Substitutions in a nanobody designed against a TNase-like domain

The target is a TNase-like domain-containing protein from a candidate division Zixibacteria bacterium.

Target sequence: MEKTFENVALVLDAQTFVADTDYGVIRLDKVMRPEHYNLDDGKLKRKLCKLIEGRKVEVNTIDTDRIGRRIAHVTVDGMSVNEIMRREIIRLYGCDNQKVIDN

Starting nanobody, numbered sequentially along the chain: EVQLVESGGGLVQPGGSLRLSCVGSGRTSDILLTGWYRQAPGQEPEFLARILIDGRIGYADSVKGRFTISRDLAKSTVYLQMDYLKPEDTAVYYCNAHIDSISDFAWGQGTQVTVSS

All structures and effects on binding described here come from computation, not from experiment.

Step 1. H98L replaces a CDR3 histidine of the nanobody that packs against target L12 and hydrogen-bonds to target D13. Predicted binding is much weaker than for the starting design, which remains the baseline (the best design so far). The variant cannot be placed on the target with confidence. Leucine offers neither a flat ring nor a polar group, and either loss could matter.

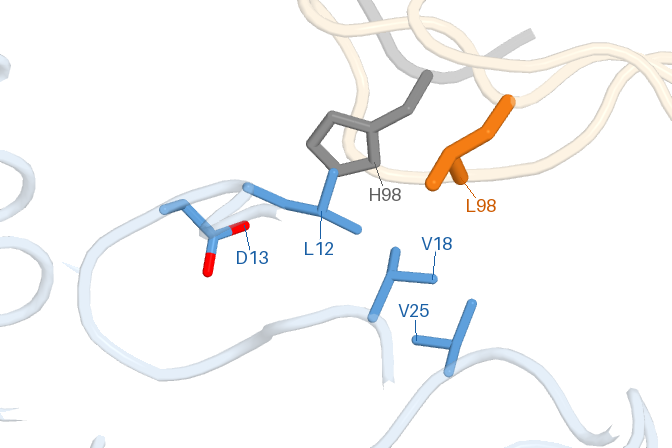
H98L with target L12, D13, V18 and V25, showing the old side chain in gray, the new one in orange and target residues in blue. Here and below, any dashes link polar atoms that lie close in one sampled model; some don't hold up in repeat predictions, and the text doesn't count them.

Step 2. G58E adds an acidic side chain in CDR2, where glycine only grazes target loop residue Y23. The modelled interface deteriorates, and the substitution is dropped. Glutamate packs on Y23, but binder F47 loses that contact and binder R50 loses its hydrogen bond to the target A19 backbone. The added bulk may displace its neighbours.

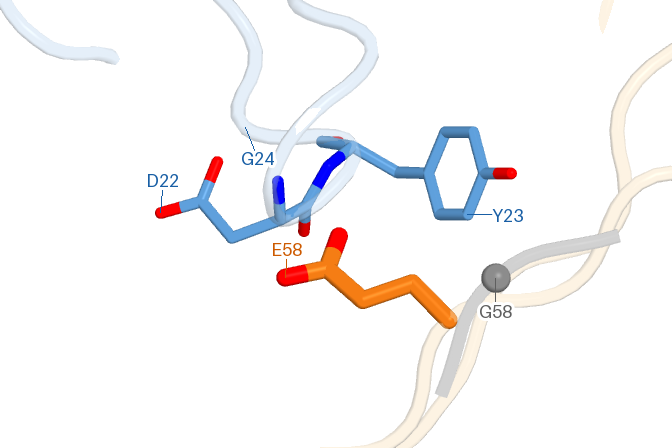
G58E beside target D22, Y23 and G24.

Step 3. L33V in CDR1 and H98M in CDR3 alter two residues that rest on target L12, the histidine also bonding to D13. The pair makes predicted binding far weaker and is discarded. No reliable pose emerges. The effects cannot be separated, although position 98 again lacks a ring.

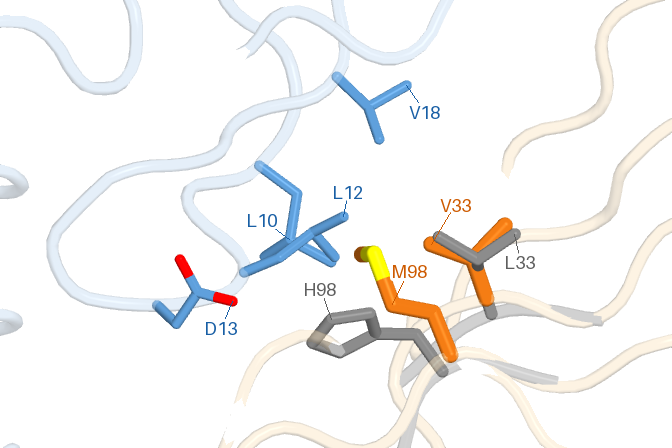
L33V and H98M, laid onto the earlier design's pose, with target L10, L12, D13 and V18.

Step 4. I102R and F105V both lie in CDR3, where the isoleucine brushes target R33 and the phenylalanine packs on target V25. Predicted binding is weaker, so neither is kept. Arginine remains marginal, and valine makes no steady contact. Binder L52 and H98 gain packing, but the hydrogen bonds from H98 to target D13 and from the binder S103 backbone to target R33 disappear. Either substitution may have shifted the loop.

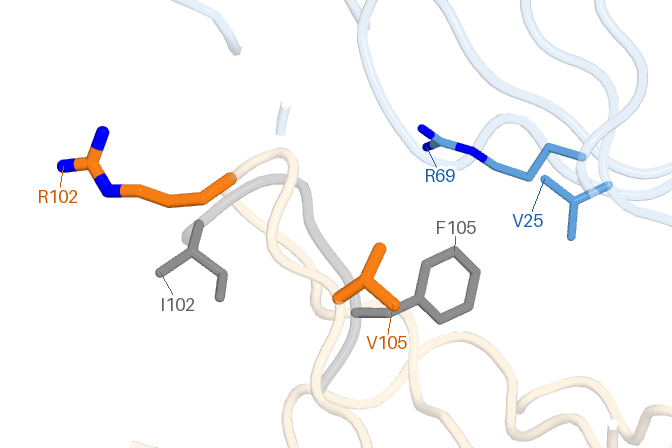
I102R and F105V with target V25 and R69.

Step 5. I53D changes a CDR2 residue at the fringe of target L10, while I99V shortens a CDR3 residue with no steady target contact. The modelled interface deteriorates, and the baseline stands. Neither new residue engages the target. Despite added packing elsewhere, binder R56 stops packing on target A9, and the same two hydrogen bonds are lost as in step 4, suggesting an indirect effect.

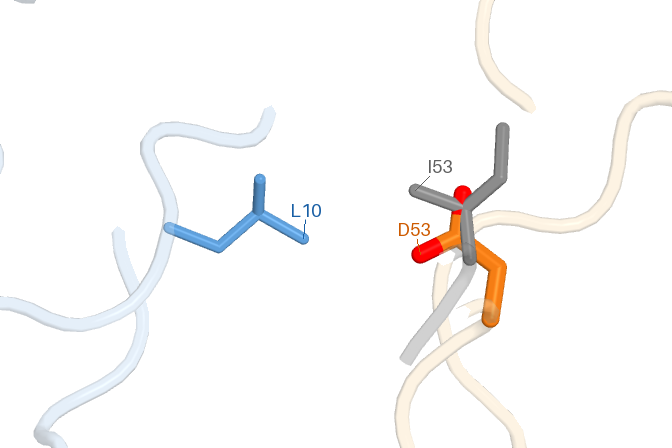
I53D near target L10.

Step 6. L32V shortens a CDR1 leucine that lies against target L12. The result is weaker predicted binding, and leucine stays. Valine only skims target L10 and L12. It probably lacks the reach to cover this hydrophobic patch in the present pose, although binder R50 gains packing on target V18.

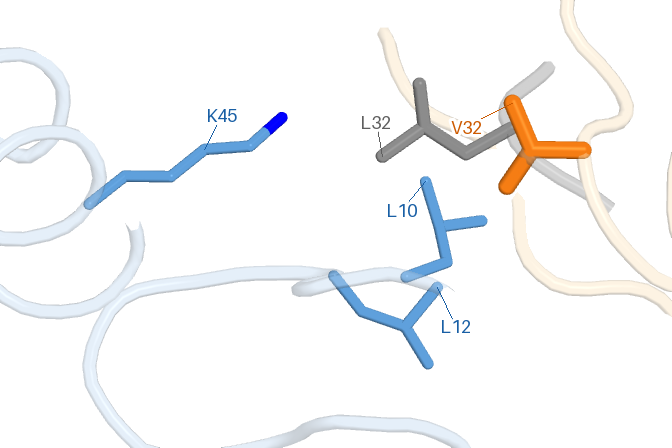
L32V with target L10, L12 and K45.

Step 7. H98Y puts a larger aromatic ring in place of the histidine that contacts target L12 and D13. Predicted binding is stronger, and this variant becomes the baseline. Tyrosine keeps the L12 packing and the D13 hydrogen bond while also packing on D13, so broader coverage of the strand is a plausible cause. Binder L52 and R56 now pack on target Y23, whereas F47 leaves it and R50 gives up its bond to target A19.

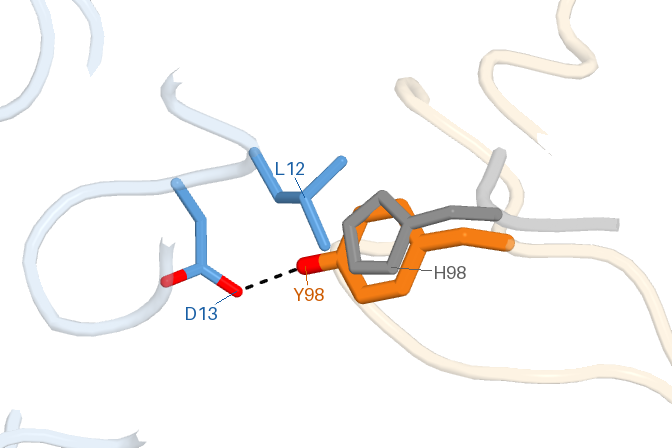
H98Y with target L12 and D13.

Step 8. L32K introduces a positive charge at the CDR1 position that packs on target L12. The modelled interface deteriorates relative to the new baseline, and the lysine is rejected. It sits close to K45 on a target helix, probably exchanging a hydrophobic contact for repulsion between like charges.

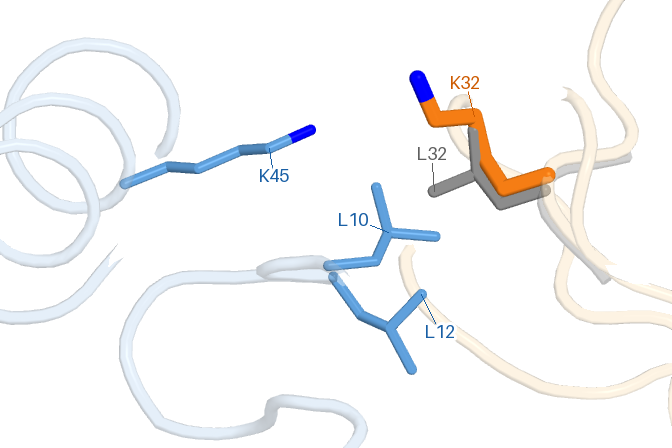
L32K with target L10, L12 and K45.

Step 9. S103R lengthens a CDR3 residue that, in the baseline, packs on target D13. Predicted binding is about the same, and serine is retained. Arginine packs on target D41 and forms a salt bridge with it, while its backbone hydrogen-bonds to target R33. It also approaches target K45, so attraction and repulsion may cancel.

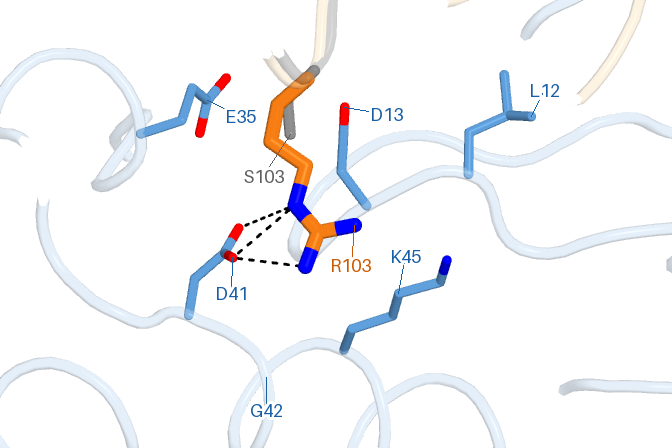
S103R with target L12, D13, E35, D41, G42 and K45.

Step 10. G58V places a branched hydrophobic group where glycine lightly touches target D22 and Y23. Predicted binding becomes weaker, leaving the baseline in place. Valine packs on target D20 and T21, and binder F47 engages D22 and Y23. However, binder R50 loses its hydrogen bond to the Y23 backbone, and L52 and R56 lose their packing on Y23. As with glutamate, a side chain here seems to disturb how its neighbours meet the loop.

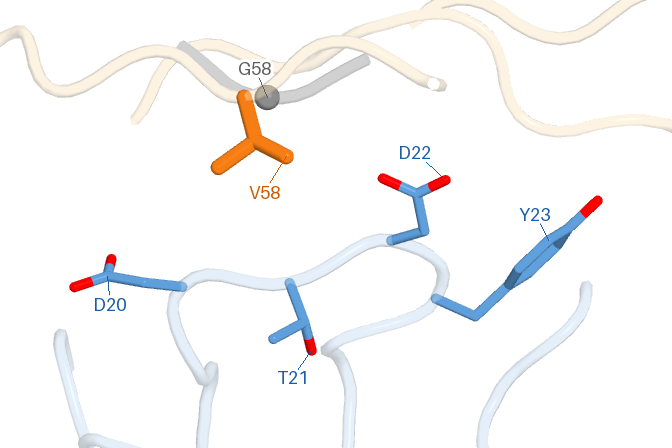
G58V with target D20, T21, D22 and Y23.

Step 11. Y98P exchanges the tyrosine that covers target L12 and D13 for proline. The modelled interface deteriorates sharply, and tyrosine stays. No convincing complex is obtained. Proline removes the aromatic surface and constrains the backbone, which may also distort CDR3.

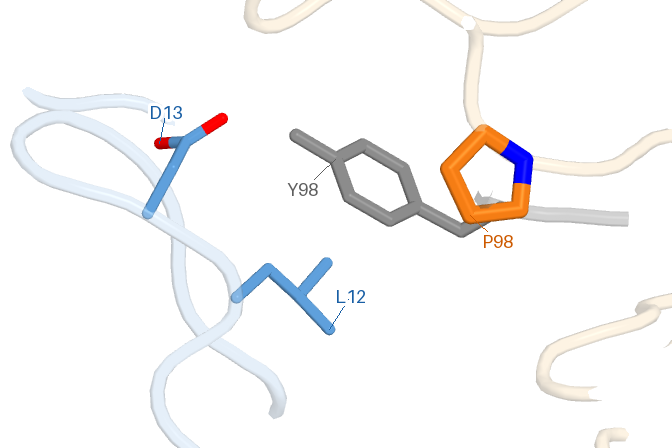
Y98P with target L12 and D13.

Step 12. D100E extends by one methylene the CDR3 aspartate that forms a salt bridge with target K45. Predicted binding is essentially unchanged, and the baseline keeps aspartate. Glutamate makes the same bridge, presumably because the flexible lysine accommodates either length.

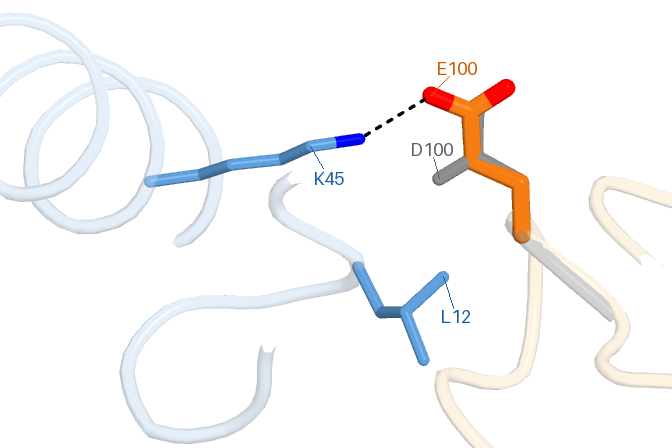
D100E with target L12 and K45.

Step 13. L32I swaps the leucine on target L12 for its β-branched isomer. Weaker predicted binding follows, and the substitution is set aside. Isoleucine still packs on L12, and binder F47 gains target D22, but binder Y98 no longer packs on target D13. The altered shape may unsettle the nearby tyrosine.

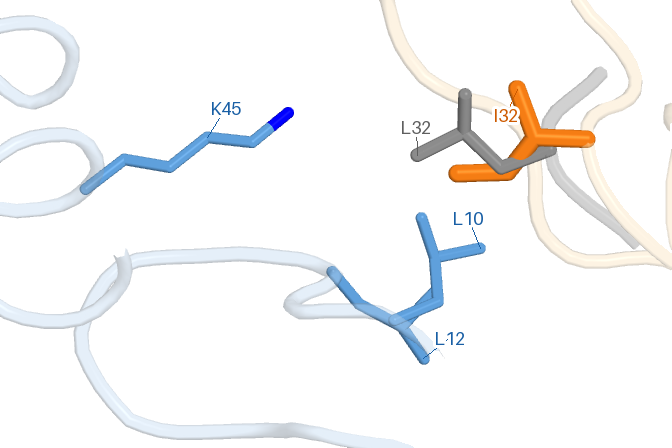
L32I with target L10, L12 and K45.

Step 14. S103T and F105L modify CDR3 residues that currently pack on target D13 and I67, respectively. Predicted binding is much weaker, and both are dropped. Threonine retains D13 and adds hydrogen bonds to target R33 and D41, while leucine scarcely reaches I67. Binder Y98 loses its bond to target D13, and L52 and R56 leave target Y23. These losses apparently outweigh the gains, which include a salt bridge from binder R56 to target D20, but neither substitution can be singled out.

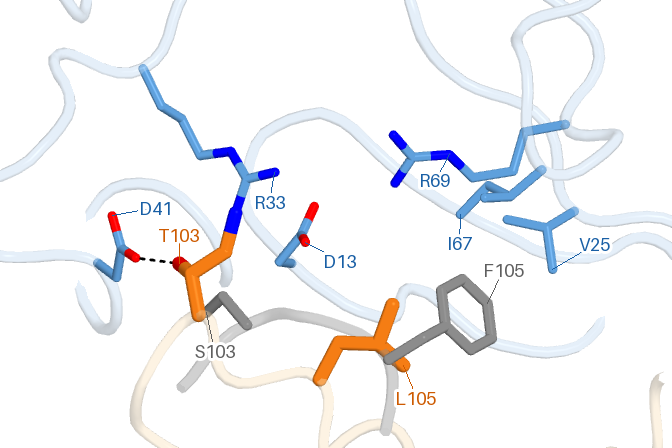
S103T and F105L with target D13, V25, R33, D41, I67 and R69.

Step 15. R50N shortens and neutralizes a CDR2 residue that packs on target Y23 and hydrogen-bonds to its backbone. The modelled interface improves, and the variant is adopted as the baseline. Asparagine preserves both interactions. In the binder framework, P45 gains packing on target I67, and F47 on target D22 and G24. The compact amide probably lets this face of the nanobody settle closer to the target loops.

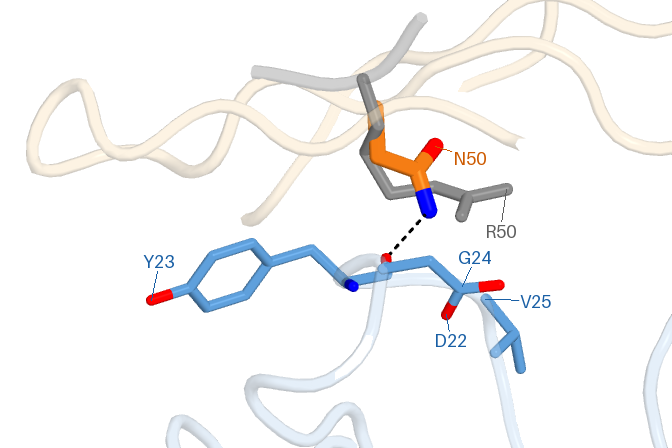
R50N with target D22, Y23, G24 and V25.

Step 16. I57F enlarges a CDR2 residue that grazes target Y23, and Y98W replaces the tyrosine that packs on and hydrogen-bonds to target L12 and D13. Predicted binding is stronger, and both are carried forward. F57 remains peripheral. Tryptophan gives up the hydrogen bonds but packs across L12, D13 and T16. Binder Y59 gains a backbone-to-backbone hydrogen bond with target D22, and F105 packs on target I67. The wider ring is a plausible contributor, though neither substitution is tested alone.

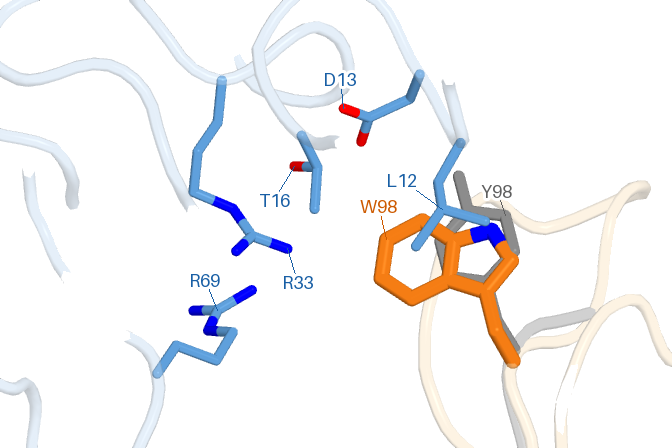
Y98W with target L12, D13, T16, R33 and R69.

Step 17. L33A trims a CDR1 leucine resting on target L12 to a methyl group. The modelled interface is neither better nor worse, so leucine is kept. Alanine makes no steady contact, and binder L52 loses target L10. Binder L32 and W98 may cover L12 well enough without it.

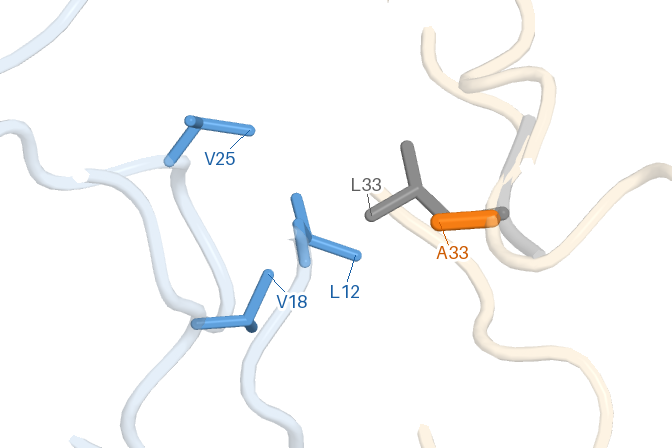
L33A with target L12, V18 and V25.

Step 18. L32V again shortens the leucine packed on target L12, now in the baseline carrying N50, F57 and W98. Predicted binding hardly changes, and the substitution is not adopted. Valine packs on target L10, while binder L33 loses target L12 and W98 loses target T16. The L10 contact may compensate, and the contrast with step 6 suggests that the effect depends on the surrounding residues.

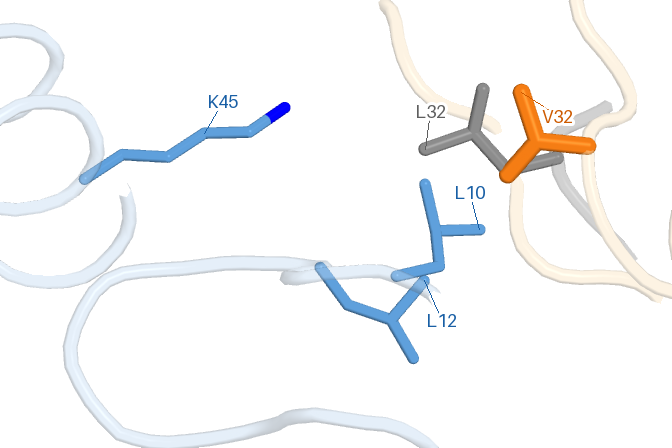
L32V with target L10, L12 and K45.

Step 19. Y59M replaces the CDR2 tyrosine whose backbone hydrogen-bonds to that of target D22. Predicted binding holds about level, and the baseline is unaltered. Methionine has only a glancing contact with D22, but binder F47 gains packing on target Y23, which may offset the lost bond.

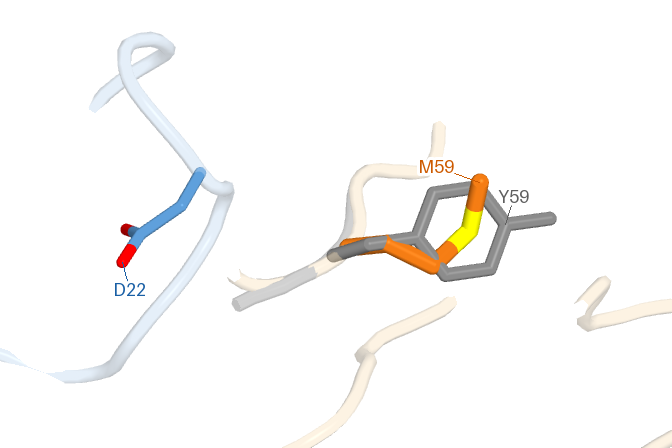
Y59M beside target D22.

The best design is that of step 16, which differs from the start by R50N, I57F and H98W. Its interface is modelled with confidence, and its predicted binding is much stronger than that of the starting nanobody.

Final sequence: EVQLVESGGGLVQPGGSLRLSCVGSGRTSDILLTGWYRQAPGQEPEFLANILIDGRFGYADSVKGRFTISRDLAKSTVYLQMDYLKPEDTAVYYCNAWIDSISDFAWGQGTQVTVSS

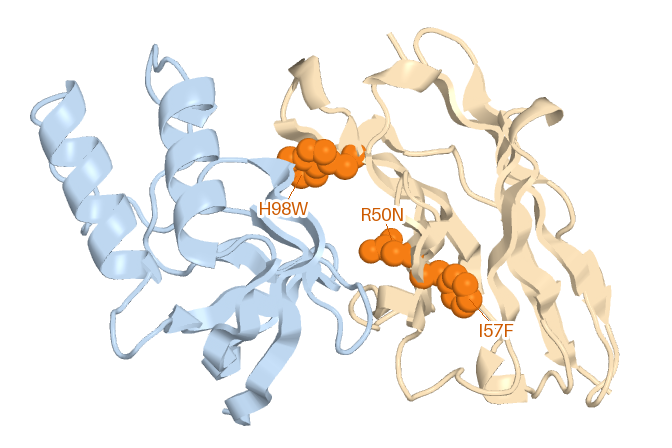
The final complex, with the target in pale blue, the binder in pale orange and side chains that differ from the start as orange spheres.

The predictions favor, above all, an aromatic residue at binder position 98, lying across target L12 and D13. Tyrosine outperforms histidine, and the best design has tryptophan, which also reaches target T16. Every variant with leucine, methionine or proline there lacks a dependable pose. Beside it, leucine is the safest choice at binder position 32, whereas position 33 tolerates alanine in the final design.

At the target loop around Y23, the predictions favor a compact polar residue at binder position 50, glycine at 58, and packing from F47, L52 and R56. Binder P45, F105 and W107 cover target I67. Both variants with a smaller residue at 105 fare worse, although each carries a second substitution. Near target K45, either acidic residue serves at binder position 100, while positive charge is unfavorable at 32 and brings no net gain at 103. Added polar contacts are best treated with caution when they come at the expense of those on target L12, D13 and Y23.